# A nanobody against the ATP-binding domain of DBP7

The starting design is a nanobody (VHH) that lies along a strand of its target, the helicase ATP-binding domain of the ATP-dependent RNA helicase DBP7 from Candida glabrata. All structures and effects on binding described here are computed, not measured.

Target sequence: ILQNADKTDFFIHAQTGSGKTLAYLLPIFSAILGMGDHIDRKSGCFALIIAPTRELASQIYHVTTMLANCCHYLVPCLLIGGERKKSEKARLRKGCNFIIGTPGRILDHFQNTKVIKEQMQSSLRYVVLDEGDKLMELGFEETINQIMEIVNSMDVITRKYPKLPNRIVHLLCSATKNNEVAKLSKRSLDNYKVI

Starting design: DVQLVESGGGLVQPGGSLRLSCAASGFSISDYAMGWFRQAPGKEREFIGAISWDAAIRFYAVSEWGRFTISRDNSKNTLYLQMNSLRPEDTAVYYCAAGGEGGNILNMQFDYWGQGTLVTVSS

Backbone model:
Amino acid sequence: ILQNADKTDFFIHAQTGSGKTLAYLLPIFSAILGMGDHIDRKSGCFALIIAPTRELASQIYHVTTMLANCCHYLVPCLLIGGERKKSEKARLRKGCNFIIGTPGRILDHFQNTKVIKEQMQSSLRYVVLDEGDKLMELGFEETINQIMEIVNSMDVITRKYPKLPNRIVHLLCSATKNNEVAKLSKRSLDNYKVI
Amino acid sequence: DVQLVESGGGLVQPGGSLRLSCAASGFSISDYAMGWFRQAPGKEREFIGAISWDAAIRFYAVSEWGRFTISRDNSKNTLYLQMNSLRPEDTAVYYCAAGGEGGNILNMQFDYWGQGTLVTVSS
């Protein structure tokens, strides 16, 4: 249902625990599966999912793993800290189609782990900010701004995955309508909004 | 016989507000995810937003952020779109749609469509 993804981003207004994770995961999985059986862990990372807490990131990772096991050999990777970065780097080198994590750990890898950018550089099409109001409440705005600067520097090579959007689509999930959080997602695409 | 009928369209000045209604007959909307779309002259149909059967989850295209609100009243079998701060570029035919069987927003295929209601935003 991510219609108009070539032109717009999306806001999901949802209470915690209401099935909100599936509300964004199922459309993303559907688009990836529409590309056929040749897509596997080495095809690149298509989605980056940012959650405010390790607990929520782990829950998202669990749901993503369940979907991947039922449908394809797609592989999620969890970046939440508390584990040695060496182990996370090794998993990233094997290939991950989804990266799920907390803002600080994701930024740390973007700054210090070459392979994370290499996995995303031509394949990233979806960025999800889950619990956007809590992300702002916990003070992650600057970290998210830095992550988005890196994401916005990535190329989208449309011909590589023509069934996916021709840009990086931002999805914001929140229990509260927060104009600043929505503007943050929208600002990452200001160059395209005038059209 | 499933039928969706939109109403509430018309001429409104820029900056004004309209509330669109979509009355369903032949089925209960309480079993369906519901959505709003629009199509301006010469443009492709554009997604506005969708709402789950229990209204717990609402999707919006961000380009309409803050101006449009989707709601539903299952007891009246009616879907609503509140549109505020209207602009000339909001001029379009607005369509109500219902998801397939199962009623869950996760099944975001819209199989049933209304005929549309015209909204014109002009001074």

Residues are numbered sequentially along each chain, not by an antibody scheme.

Binder Arg58, Tyr60 and Val62 form backbone hydrogen bonds with target His13, Phe11 and Asp9, respectively. In CDR2, Ile57 and Phe59 both reach Ala23 on a target helix, while framework residues Phe47 and Trp65 rest on target Phe10 and Phe11. From CDR3, Leu106 lies against target Leu22, Ala23 and Leu26. Each mutant is made from and compared with the baseline, the best design so far.

## L106G + M108P

L106G + M108P, both in CDR3, is predicted to bind far worse than the starting design. Glycine removes the side chain that covers target Leu22, Ala23 and Leu26. Binder Met108 has no stable contact to lose, but proline restricts the loop's backbone. The mutant cannot be placed reliably, so lost packing and an altered loop are both only possible causes.

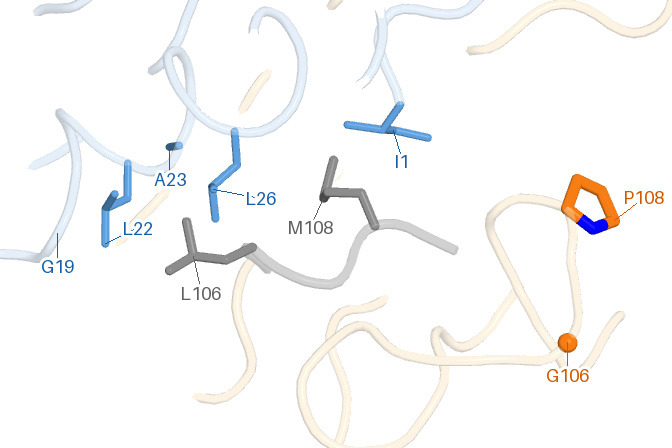
L106G + M108P overlaid on the baseline pose, with old side chains in gray, new ones in orange and target residues, including Leu22, Ala23 and Leu26, in blue. Here and below, any dashes link polar atoms that lie close in one sampled model; a bond that most other predictions lack is treated as absent in the text.

## I57Q + R58M

The CDR2 pair I57Q + R58M is predicted to be neutral and is not kept. Binder Ile57 contacts target Ala14, Ser18, Gly19 and Ala23; glutamine retains Ala23 and hydrogen-bonds to the Gly19 backbone. Binder Met58 preserves the backbone bond to target His13, which needs no particular side chain, and also leans on that residue. The pose shifts, bringing binder Asn104 onto target Pro27 and taking binder Leu106 off its helix contacts, so gains and losses may cancel.

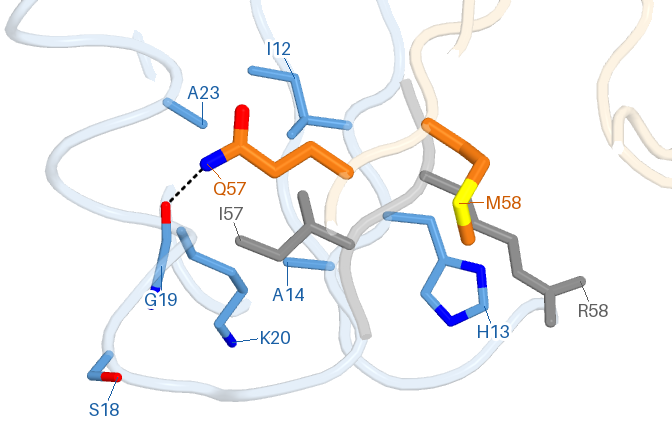
I57Q + R58M beside target His13, Ala14, Gly19 and Ala23.

## G102L + M108I

G102L + M108I comes out ahead in the prediction and becomes the baseline. Neither CDR3 position has a steady contact beforehand, and afterward Leu102 only grazes target Pro27, as Ile108 does target Asn4.

The larger difference is a shift in pose. Binder Leu106 leaves target Leu22, Ala23 and Leu26 and now sits among Phe10, Pro27, Tyr126 and Leu171, a largely hydrophobic patch where helix meets strands. Replacing flexible glycine and methionine may favor a loop shape that reaches this patch, though neither change can be credited alone.

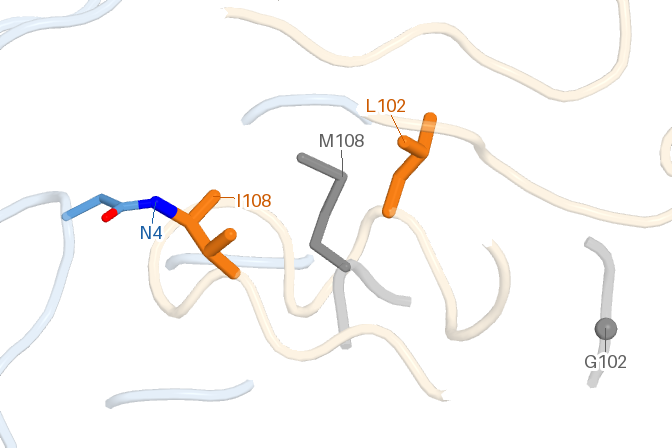
G102L + M108I near target Asn4, with the old binder overlaid on the new pose.

## G103L + L106Y

G103L + L106Y scores far below the new baseline. Binder Gly103 skims target Leu26, Pro27 and Ser30, where a leucine may not fit. Tyrosine at binder position 106 would bring a hydroxyl into the patch around target Phe10 and Leu171, which is costly if it finds no hydrogen-bond partner. No dependable pose is available to distinguish these explanations.

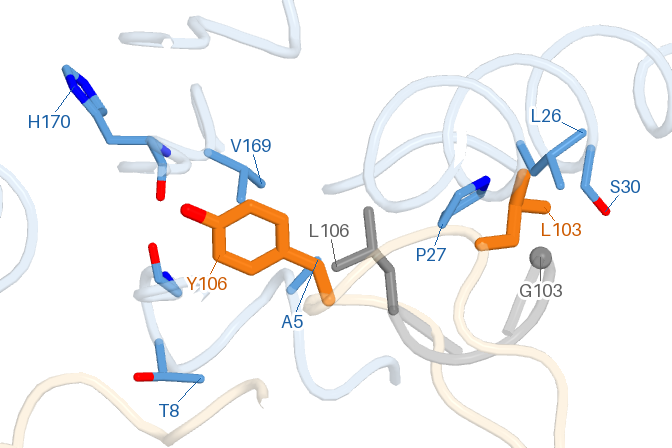
G103L + L106Y overlaid on the baseline pose near target Phe10, Leu26, Pro27 and Ser30.

## F59I + G103S

With F59I + G103S the prediction is essentially unchanged, and the baseline stays. Binder Phe59 spans target Ile12 and Ala23, whereas isoleucine contacts Phe10 and Ile12, trading one nonpolar contact for another. Binder Ser103 keeps a faint contact with target Leu26. Both positions appear to have some latitude.

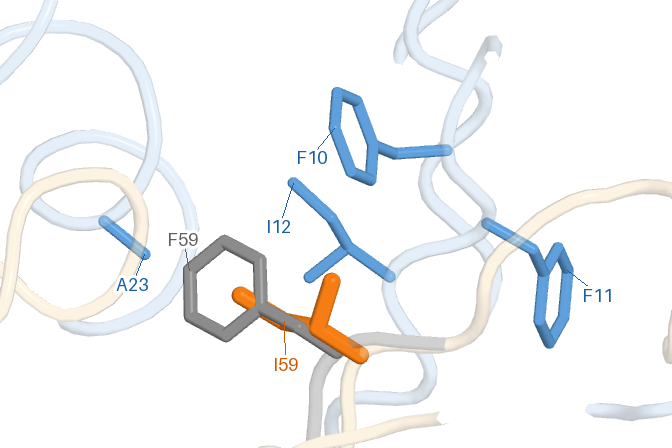
F59I beside target Phe10, Phe11, Ile12 and Ala23.

## L106R + N107E

L106R + N107E is predicted to be strongly deleterious. Arginine puts a charge in place of the leucine nestled among target Phe10, Pro27, Tyr126 and Leu171, while glutamate replaces an asparagine that only brushes target Gln3. The mutant has no convincing placement. The cost of burying a charge is a plausible reason, although N107E may contribute.

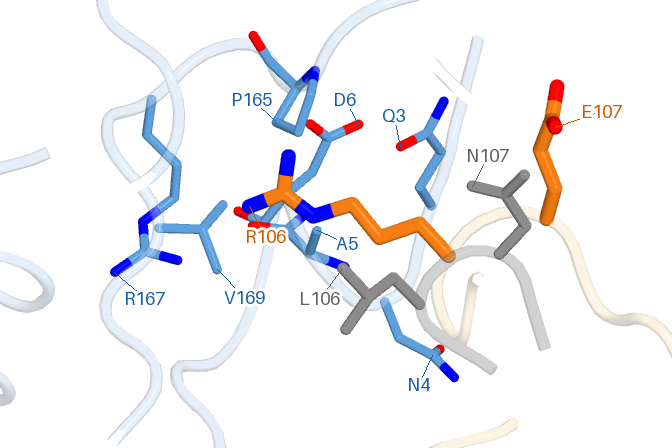
L106R + N107E overlaid on the baseline pose near target Gln3, Asn4, Ala5 and Val169.

## L102V + I105L

L102V + I105L falls far behind in the prediction. Valine loses the light contact of binder Leu102 with target Pro27. At binder position 105, marginal contacts with target Asn4 and Pro27 give way to an equally marginal one with Ile1. These small differences do not explain so large a drop.

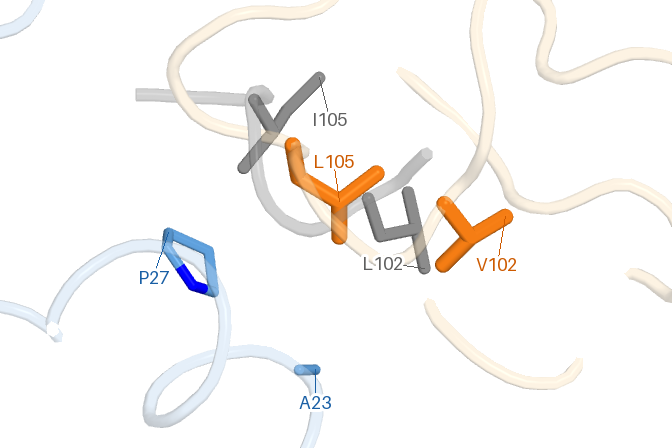
L102V + I105L near target Ala23 and Pro27.

## I57S + I108E

The mutant I57S + I108E is predicted to bind much worse. Serine removes most of the nonpolar surface that binder Ile57 sets against target Ala23, and glutamate adds a charge where binder Ile108 lightly meets target Asn4. The modeled complex is too uncertain to show which matters more.

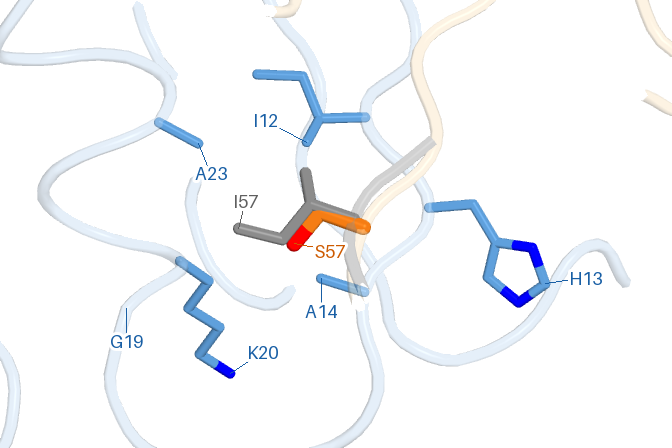
I57S overlaid on the baseline pose near target Ala14, Gly19 and Ala23.

## G103A + L106T

G103A + L106T scores far below the baseline. Threonine is shorter and more polar than leucine and probably fills the patch at target Phe10, Tyr126 and Leu171 poorly. Alanine at binder position 103, beside the target helix, seems the lesser suspect because serine is tolerated there alongside F59I. Without a trustworthy pose, this remains an inference.

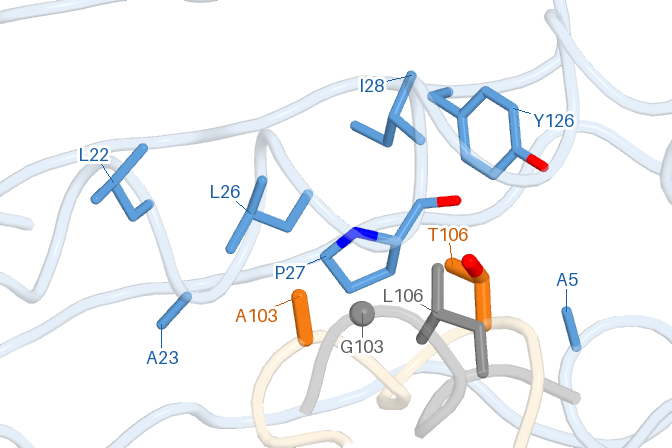
G103A + L106T overlaid on the baseline pose near target Leu26, Pro27, Ile28 and Tyr126.

## D31N + L102Y

D31N + L102Y comes out behind in the prediction. Position 31, in CDR1, has no lasting contact as either residue. Binder Tyr102 loses leucine's glancing contact with target Pro27, although binder Asn104 now settles against that proline. The contacts offer no clear reason for the decline.

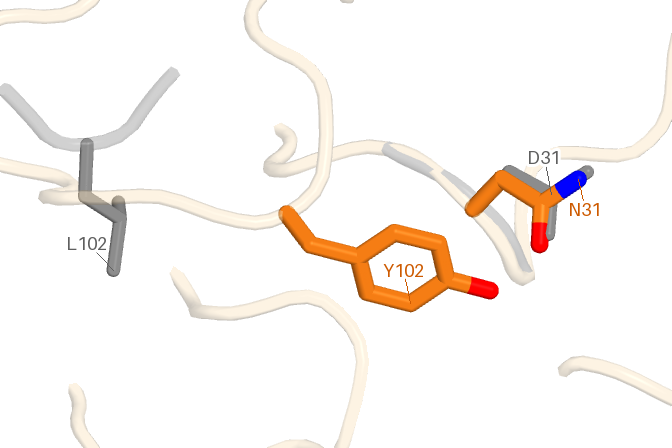
D31N + L102Y with the old binder overlaid on the new pose and no target residue close enough to draw.

## F59Y + L106F

F59Y + L106F is predicted to bind better, and both changes join G102L + M108I in the baseline. Binder Tyr59 keeps the ring's contacts with target Ile12 and Ala23 and adds a hydrogen bond to the Ala23 backbone. Binder Phe106 retains target Phe10, Pro27, Tyr126 and Leu171, extends to Ala5 and Ile28, and forms a backbone hydrogen bond with Asn4.

Elsewhere, binder Ile57 regains target Ala14, and binder Ile108 pairs its backbone with target Leu2. A larger nonpolar ring plausibly fills the patch more completely, but its share of the gain cannot be separated from that of Tyr59.

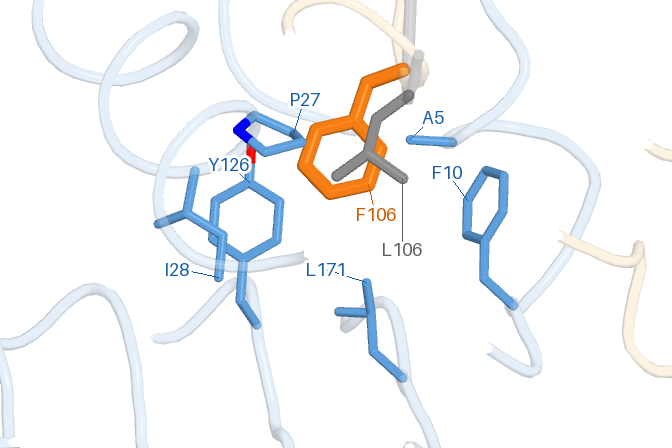
L106F among target Ala5, Phe10, Pro27, Ile28, Tyr126 and Leu171.

## I57R + F106P

For I57R + F106P, the predicted effect is strongly deleterious. Proline removes the aromatic ring from the target's hydrophobic patch and constrains a backbone that bonds to target Asn4. Arginine brings a long, charged side chain to the small nonpolar surface of target Ala14 and Ala23. Either could account for the lack of a well-defined binding mode.

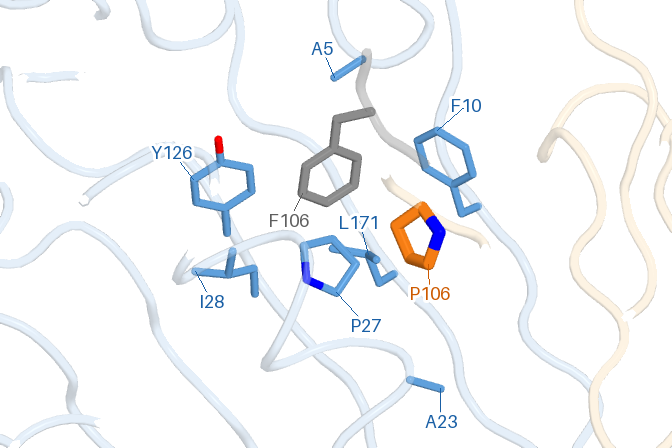
F106P overlaid on the baseline pose near target Phe10, Pro27, Tyr126 and Leu171.

## I57D + R58E

I57D + R58E scores far below the baseline. Two adjacent negative charges enter the CDR2 segment that contacts target Ala14 and Ala23 and pairs with His13. Since uncharged I57Q + R58M is tolerated on the starting design, the cost of stripping water from the carboxylates may matter more than the loss of the original side chains. No reliable pose emerges, even with binder Phe106 intact.

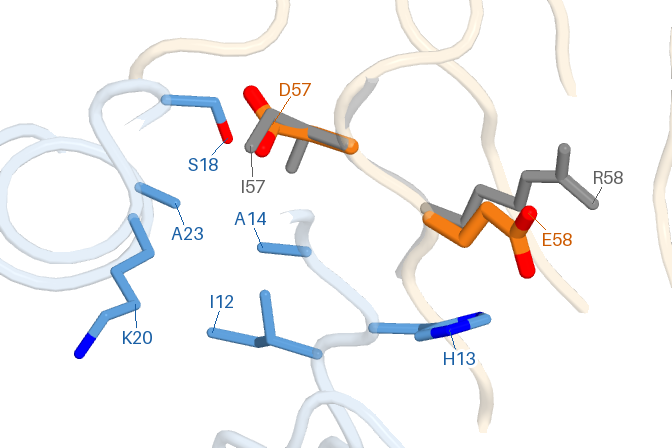
I57D + R58E overlaid on the baseline pose near target His13, Ala14, Lys20 and Ala23.

## L102R + N104T

L102R + N104T is predicted to bind far worse. Binder Leu102 loses its slight contact with target Pro27, and the hydrogen bond from binder Asn104 to target Ser30 disappears; neither replacement engages the target consistently. Binder Phe37, Ile57 and Phe68 also lose contacts with target Leu2, Ala14 and Lys177, respectively, suggesting that this part of CDR3 influences how the whole nanobody sits.

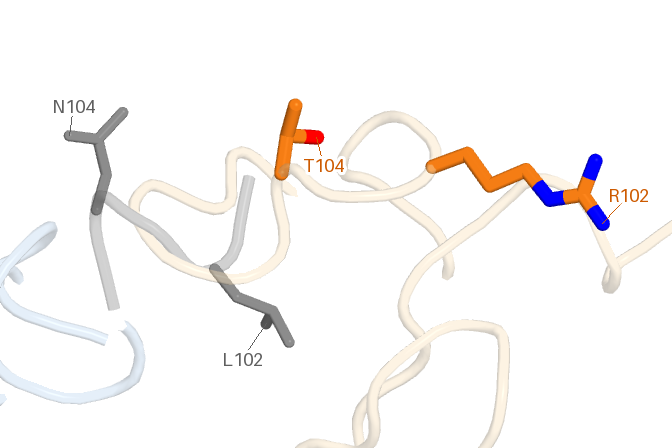
L102R + N104T with the old binder overlaid on the new pose and no target residue within drawing range.

## I57L + F106R

The prediction puts I57L + F106R far behind the baseline. Leucine keeps a nonpolar side chain available for target Ala14 and Ala23, whereas arginine replaces the ring in the hydrophobic patch with a charge. As with L106R + N107E, the binder finds no credible placement. That recurrence points to arginine, though neither mutant isolates it.

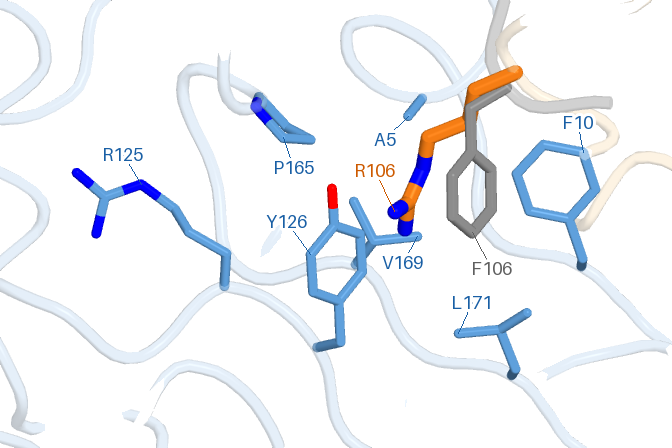
F106R overlaid on the baseline pose near target Phe10, Arg125, Tyr126 and Leu171.

## L102N + I108V

L102N + I108V is predicted to be highly deleterious. Binder Asn102 lacks leucine's light contact with target Pro27, and binder Val108 rests on target Ile1 instead of bonding to the Leu2 backbone. The pose shifts, and binder Phe37, Ile57 and Asn104 lose target Leu2, Ala14 and Ser30, respectively. Altered seating of CDR3 may underlie these scattered losses.

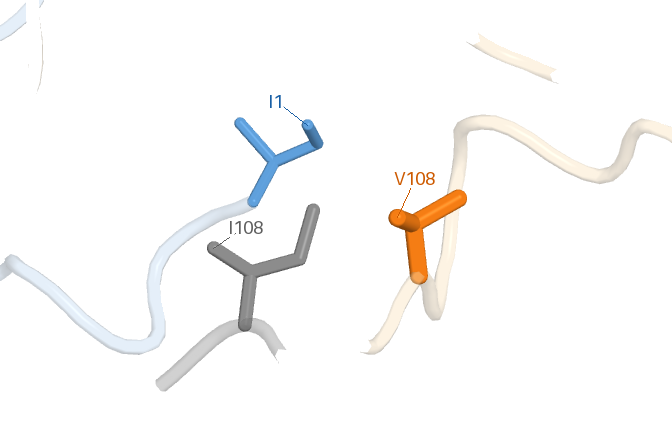
I108V near target Ile1, with the old binder overlaid on the new pose.

## F59Y + G102L + L106F + M108I

The best design in the series carries F59Y + G102L + L106F + M108I. It is predicted to bind far better than the start, with moderate confidence in the modeled interface.

Final design: DVQLVESGGGLVQPGGSLRLSCAASGFSISDYAMGWFRQAPGKEREFIGAISWDAAIRYYAVSEWGRFTISRDNSKNTLYLQMNSLRPEDTAVYYCAAGGELGNIFNIQFDYWGQGTLVTVSS

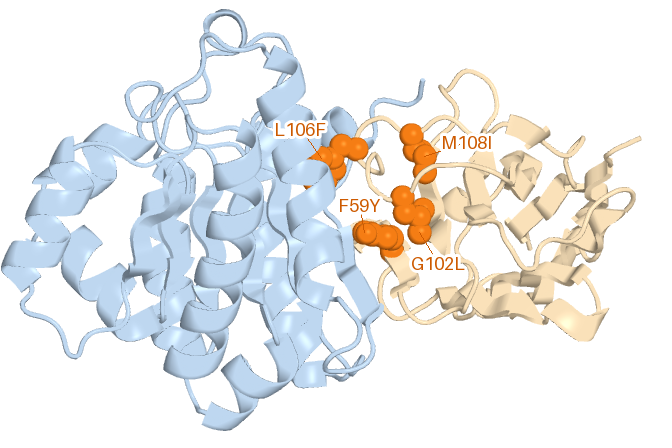
The whole final complex, with the target in pale blue, the binder in pale orange and side chains that differ from the start as orange spheres.

## What this target wants from a binder

The predictions favor backbone pairing along target Asp9 to Gln15, supplied by binder Ala56, Arg58, Tyr60 and Val62. Framework aromatics Phe47, Tyr60 and Trp65 cover target Phe10 and Phe11, though no mutant tests them. Binder position 57 suits an uncharged residue such as isoleucine, and position 59 a largely nonpolar one, with tyrosine also able to bond to the target Ala23 backbone.

In CDR3, the predictions favor a large nonpolar side chain at position 106, phenylalanine in the best design, facing target Phe10, Pro27, Ile28, Tyr126 and Leu171. They also favor keeping binder Leu102, Asn104, Ile105 and Ile108, which may help position the loop. Every mutant that replaces Leu102 scores lower, despite that residue's meager contact.

The changes to avoid are small, polar or charged residues at binder position 106, proline at 106 or 108, and an acidic pair at 57 and 58. Because every mutant carries two changes, these preferences are inferred from patterns across the series.